A surface that mixes charged side chains with greasy ones poses an awkward problem: a binder has to cover the hydrophobic patches without leaving nearby charges stranded from water. This site on holo-[acyl-carrier-protein] synthase from Lactobacillaceae offered such a mixture, and the binder was a nanobody.

The target: MIKGLGVDIAEIDRVRKIYGKHPKFVDKILNPDEIEVFDSLNTEKQKMTYLTGRFSSKESFTKAMGTGLGKIGFHDLSILNHPSGQPYIKTDIFDGNIQISISDTDELVITEVIIEEE

The starting nanobody: QVQLVESGGGMVQPGGSLRLSCAASGFNIFNSEMSWVRRAPGKGPEWVSYIIATVDIIDYADSVKGRFTISRDNAKNTLYLQMNSLKPEDTALYYCARGLSLLLRGAYDIWGQGTQVTVSS

Every structure and every effect on binding here came from computation, with nothing measured in an experiment. Numbering runs sequentially along each chain, not by an antibody scheme.

At the start, the binder's CDR3 loop lay along the target strand from Asp8 to Glu11, CDR2 met helical residues including Ile18, Lys21 and Phe25, and CDR1 reached Arg14 and Gly70. Each candidate was made from the best design so far, called the parent.

The first candidate put methionine in place of Leu102 in CDR3, which was predicted to be helpful. Both side chains rested against the target's Phe55 and Glu59, though flexible, unbranched methionine may have fitted better. The binder's Tyr50 also gained a hydrogen bond to target Arg14. This became the parent.

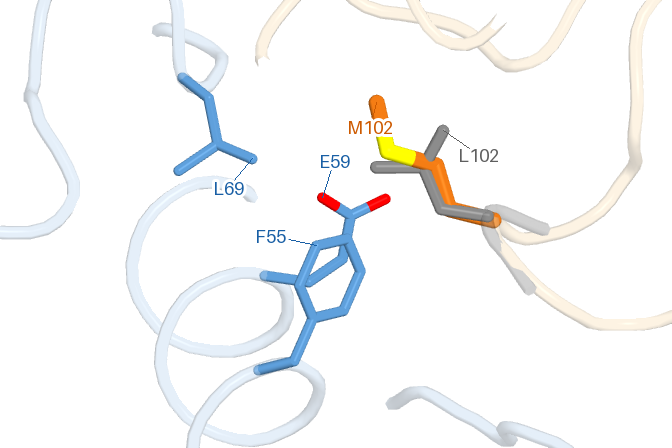
Methionine (new, orange) in place of Leu102 (old, gray), with target Phe55, Glu59 and Leu69 in blue. Here and below, any dashes link polar atoms that lie close in one sampled model; the text follows the consensus of the predictions, so the two can differ.

Valine in place of Ile57 in CDR2 was predicted to be harmless but no help. The shorter side chain kept target Ile18 and let go of His22, suggesting that the latter contact mattered little. The parent stayed.

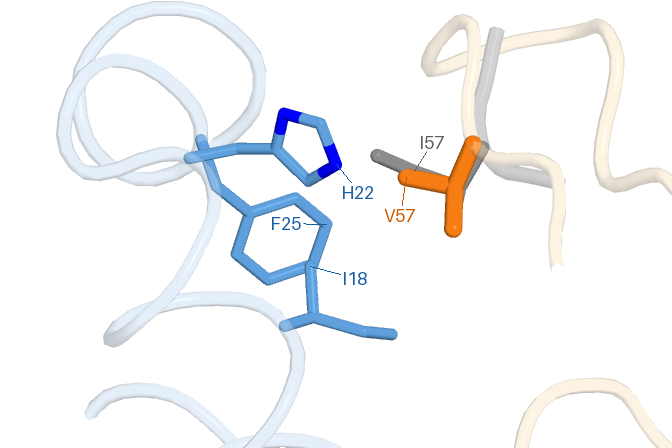
Valine in place of Ile57, with target Ile18, His22 and Phe25.

Next came arginine in place of both Glu33 and Ser101, methionine in place of Ile57 and isoleucine in place of Asp59. By the model, binding became far less likely, and no reliable pose emerged. Glu33 had paired with target Arg14, and Asp59 with Lys17 and Lys21, so removing acids while adding positive charge plausibly repelled this basic helix.

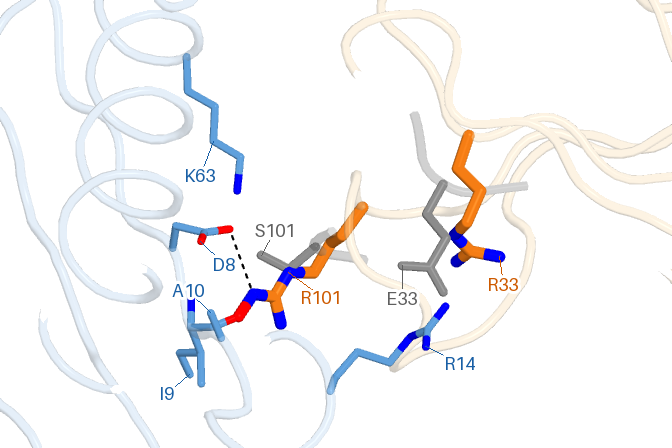
Arginines in place of Ser101 and Glu33, with target Asp8, Arg14 and Lys63.

Valine in place of Ile57 returned alongside threonine in place of Ile58 and isoleucine in place of Leu100, a set predicted to be helpful. Val57 touched target Ile18 and Phe25, and the backbone of binder Met102 gained a hydrogen bond to Glu59. Position 58 still had no lasting contact, and 100 only grazed target Lys63. No single swap could be credited, and all three were kept.

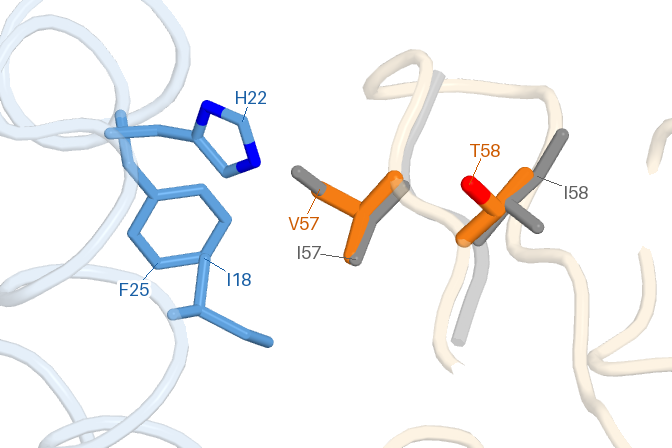
Valine and threonine in place of Ile57 and Ile58, with target Ile18, His22 and Phe25.

With proline in place of both Phe30 and Arg105, phenylalanine in place of Tyr50 and leucine in place of Asp56, the model judged binding less likely. The binder lost position 30's contact with Gly70, Tyr50's hydrogen bond to Arg14, and Arg105's salt bridge and backbone bond to Glu11. New hydrogen bonds elsewhere in CDR3 apparently could not compensate.

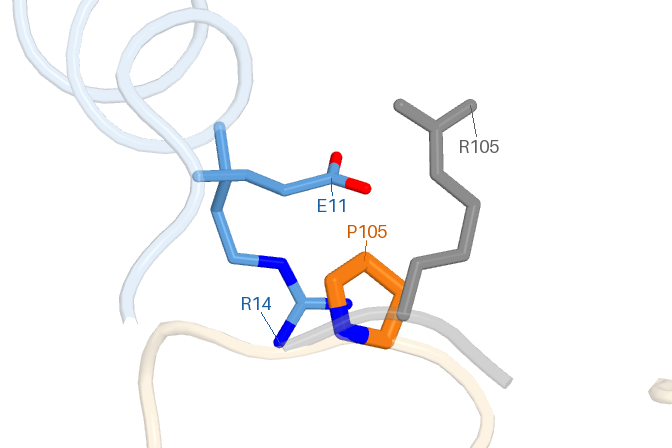
Proline in place of Arg105, with target Glu11 and Arg14.

Glutamine in place of Val57, with threonine in place of Ser101, was predicted to be harmful. Both positions kept their partners, so their contacts did not explain the result, although Met102 lost its backbone bond to target Glu59.

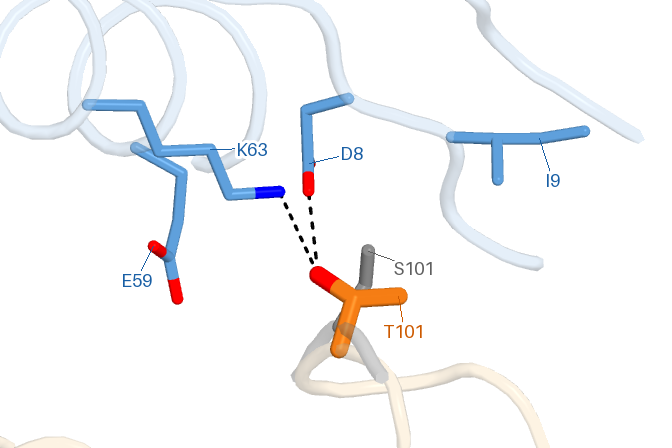
Threonine in place of Ser101, with target Asp8, Ile9, Glu59 and Lys63.

A lone swap, tyrosine in place of Asp59, made binding far less likely by the model, which could no longer place the nanobody with confidence. This CDR2 aspartate had bridged target Lys17 and Lys21, and a bulky neutral ring presumably could not stand in for its charge.

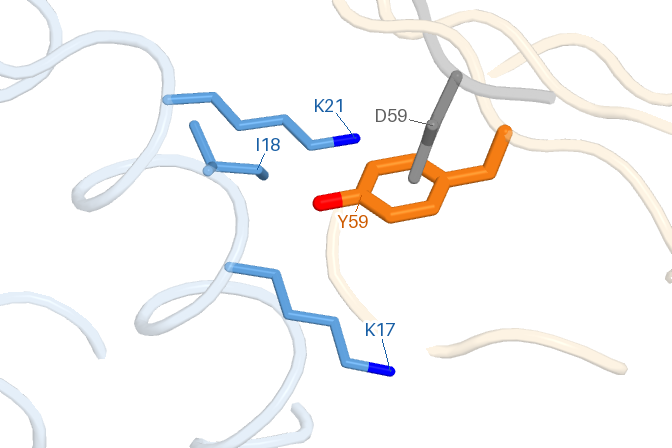
Tyrosine in place of Asp59, with target Lys17, Ile18 and Lys21.

Serine in place of Asn31 and valine in place of Thr54 gave a candidate more likely to bind, by the model. In CDR1, position 31 moved its hydrogen bond from the backbone of target Gly70 to that of Leu69 and settled against Gly68. In CDR2, valine packed against target Leu69 and Phe74, which threonine had only brushed. Trading a hydroxyl for a methyl probably suited those greasy neighbours. Both swaps entered the parent.

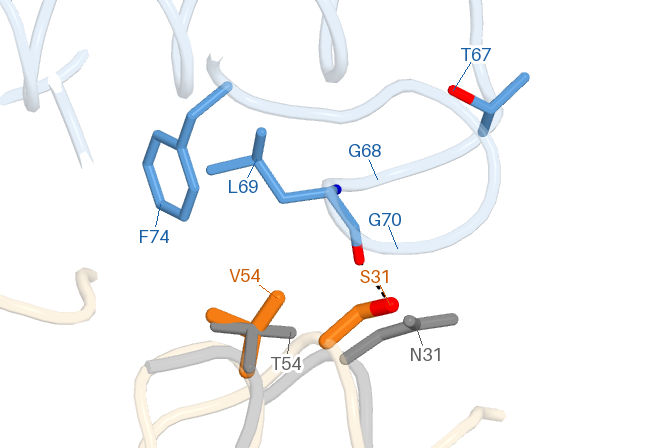
Serine and valine in place of Asn31 and Thr54, with target Gly68, Leu69, Gly70 and Phe74.

Another candidate carried histidine in place of Glu33, tyrosine in place of Ile100, asparagine in place of Leu103 and tryptophan in place of Leu104. It was predicted to be very harmful and had no dependable pose. Likely costs included the salt bridge to target Arg14 and Leu103's fit among target Ala10, Arg14, Val15 and Phe55.

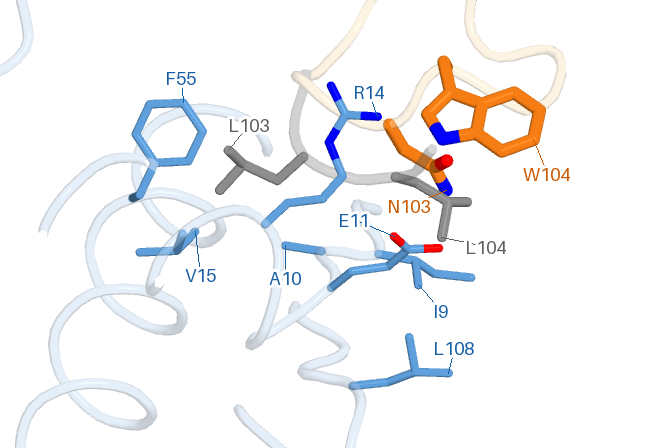
Asparagine and tryptophan in place of Leu103 and Leu104, with target Ile9, Glu11, Val15 and Phe55.

Tyrosine in place of Phe30, isoleucine in place of Val57 and leucine in place of Ile100 left binding much less likely, by the model. Ile57 reached more of the target, but Ser101 and Met102 lost hydrogen bonds to target Ile9 and Arg14. CDR3 may have shifted, though the contacts hardly explained so large a drop.

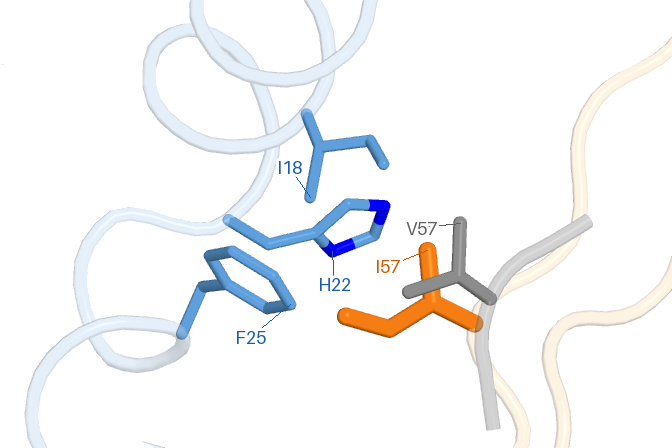
Isoleucine in place of Val57, with target Ile18, His22 and Phe25.

Aspartate in place of Asn28, leucine in place of Phe30, histidine in place of Arg105 and valine in place of Ala107 were together predicted to be helpful. His105 kept the backbone bond to target Glu11 and added a hydrogen bond to Arg14, perhaps also easing repulsion from the basic helix. Leu30 only skimmed the target, and Asp28 and Val107 made no stable contact. All four were carried forward, their separate contributions unknown.

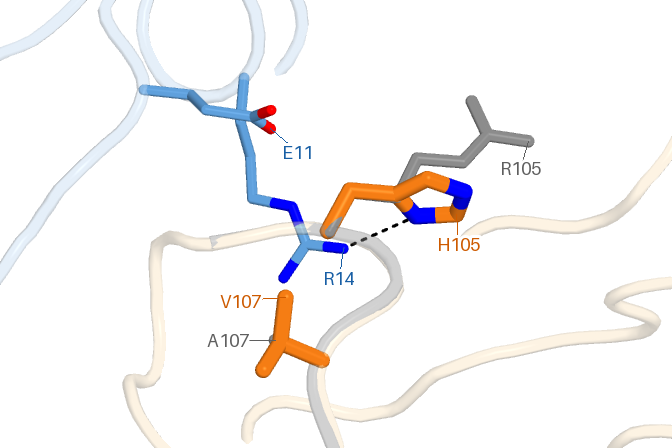
Histidine and valine in place of Arg105 and Ala107, with target Glu11 and Arg14.

For threonine in place of Leu30, phenylalanine in place of Leu103 and isoleucine in place of Leu104, the predicted effect was very harmful. Phe103 additionally reached target Ile18 and Phe25, but Ser31 lost target Gly68 and Leu69, and Ile100 lost a backbone bond to Lys63. The larger ring may have pushed the binder out of position.

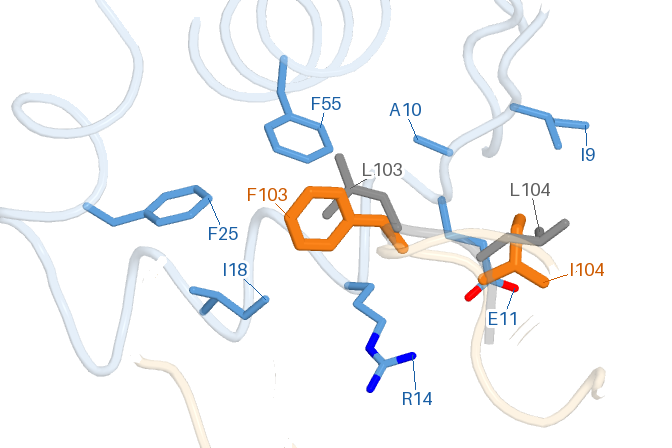
Phenylalanine and isoleucine in place of Leu103 and Leu104, with target Ile9, Ile18, Phe25 and Phe55.

A candidate with leucine in place of Asp59 and glycine in place of Leu103 was far less likely to bind, by the model. Leu59 touched target Lys21 but could form no salt bridges. Gly103 kept the backbone bond to target Glu11 while losing all of leucine's packing. Either loss could have been costly.

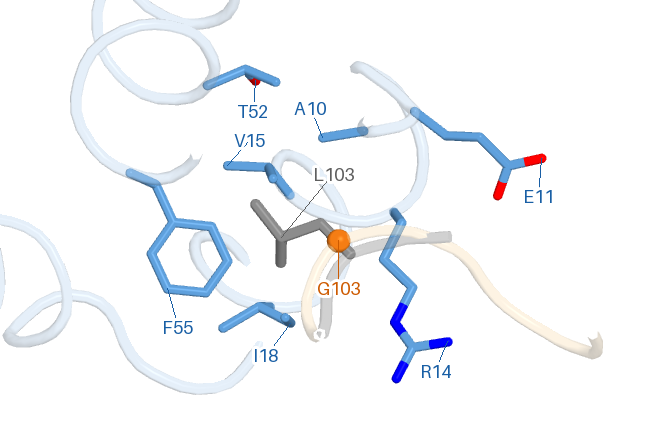
Glycine in place of Leu103, with target Ala10, Glu11, Arg14, Val15 and Phe55.

Asparagine in place of Val54 was predicted to be harmful. It still touched target Phe74 and bonded to the backbone of Leu69, but the binder's Ser31 lost its own bond there. The swap seemingly just relocated a hydrogen bond at the price of hydrophobic contact.

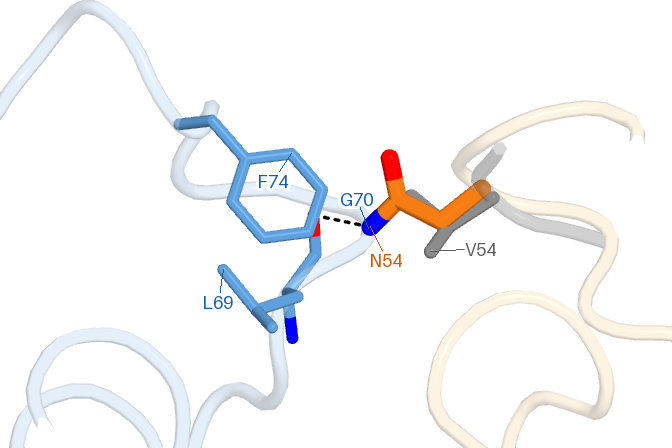
Asparagine in place of Val54, with target Leu69, Gly70 and Phe74.

With aspartate in place of Val54, the model rated binding much less likely. Packing against target Leu69 and Phe74 dwindled to a graze, probably because a charged group is costly to strip of water beside nonpolar side chains.

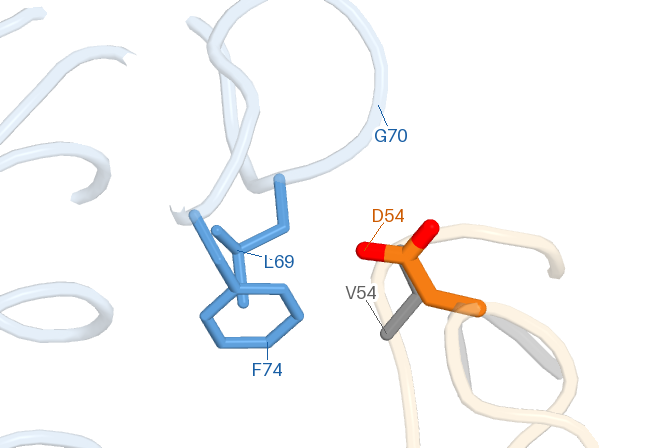
Aspartate in place of Val54, with target Leu69, Gly70 and Phe74.

Aspartate in place of both Glu33 and Ser101, serine in place of Tyr50 and asparagine in place of Leu103 were predicted to be very harmful, yielding no trustworthy pose. Three of these positions had contacted target Arg14. Ser101 had bonded to target Asp8, which would be expected to repel another acid.

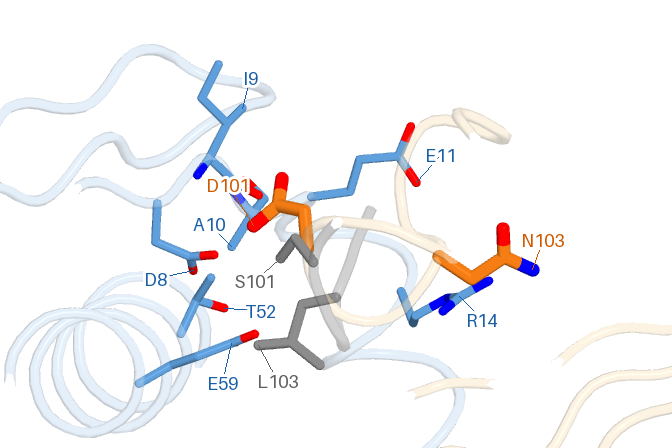
Asparagine and aspartate in place of Leu103 and Ser101, laid onto the parent's pose, with target Asp8, Glu11 and Arg14.

Then came phenylalanine in place of Val55, leucine in place of Ser101, tyrosine in place of Leu103 and glutamine in place of Leu104. Binding was far less likely, by the model. Phe55 of the binder made broader contact than valine had, but position 101 lost its bonds to target Asp8 and Ile9, and 103 and 104 lost their packing. Extra contact in CDR2 apparently could not offset a disturbed CDR3.

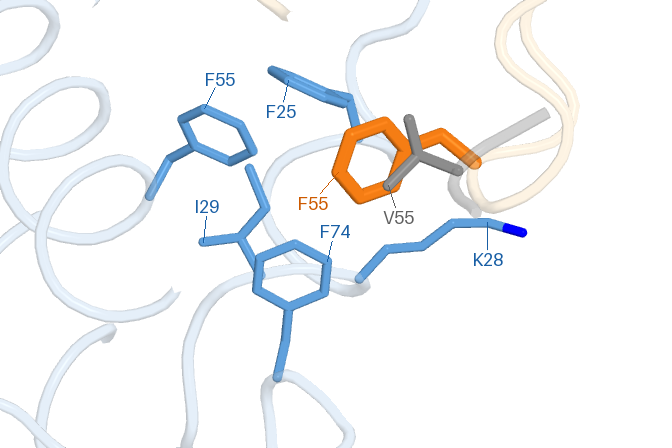
Phenylalanine in place of binder Val55, with target Phe25, Lys28, Ile29, Phe55 and Phe74.

Glutamine in place of both Val54 and Leu104, with tyrosine in place of Leu103, was predicted to be very harmful. The pose was too uncertain to read, but three aliphatic side chains that had packed against the target had become more polar, a plausible cause.

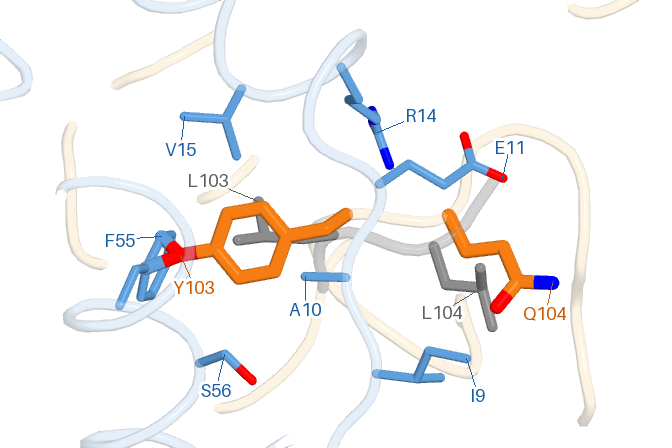
Tyrosine and glutamine in place of Leu103 and Leu104, with target Ile9, Glu11, Val15 and Phe55.

The best design was therefore the parent carrying Asp28, Leu30, Ser31, Val54, Val57, Thr58, Ile100, Met102, His105 and Val107. By the model, it was far more likely to bind than the start, with a confidently predicted interface.

Its sequence: QVQLVESGGGMVQPGGSLRLSCAASGFDILSSEMSWVRRAPGKGPEWVSYIIAVVDVTDYADSVKGRFTISRDNAKNTLYLQMNSLKPEDTALYYCARGISMLLHGVYDIWGQGTQVTVSS

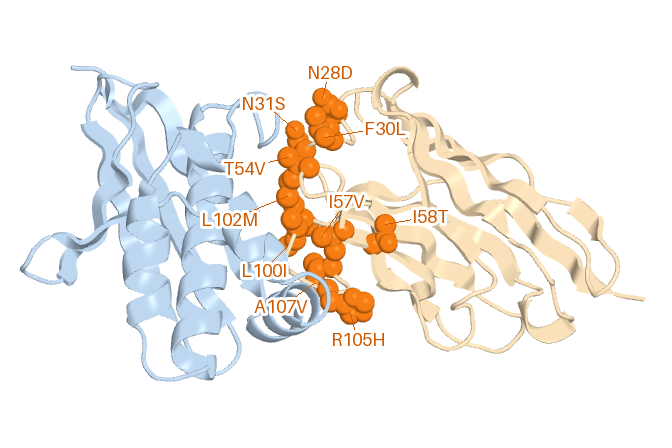
The final complex, target pale blue and binder pale orange, with side chains that differ from the start as orange spheres.

The predictions favored acids facing the target's basic helix: the binder's Asp59 against Lys17 and Lys21 and, on less direct evidence, Glu33 against Arg14. Beside target Leu69 and Phe74 they favored a small hydrophobic residue, Val54, with Ser31 bonding to the loop's backbone. In CDR3 they favored small, polar Ser101 at target Asp8, flexible Met102 against Phe55, and Leu103, Leu104 and His105 along the strand around Glu11.

The swaps to avoid, by the model, were those that removed the acids, made position 54 polar or charged, or displaced Leu103. Every candidate lacking that leucine fared far worse, though each also carried other swaps. Larger rings at 55 or 103 sometimes touched more of the target, but those candidates lost established contacts and were predicted to bind much less well.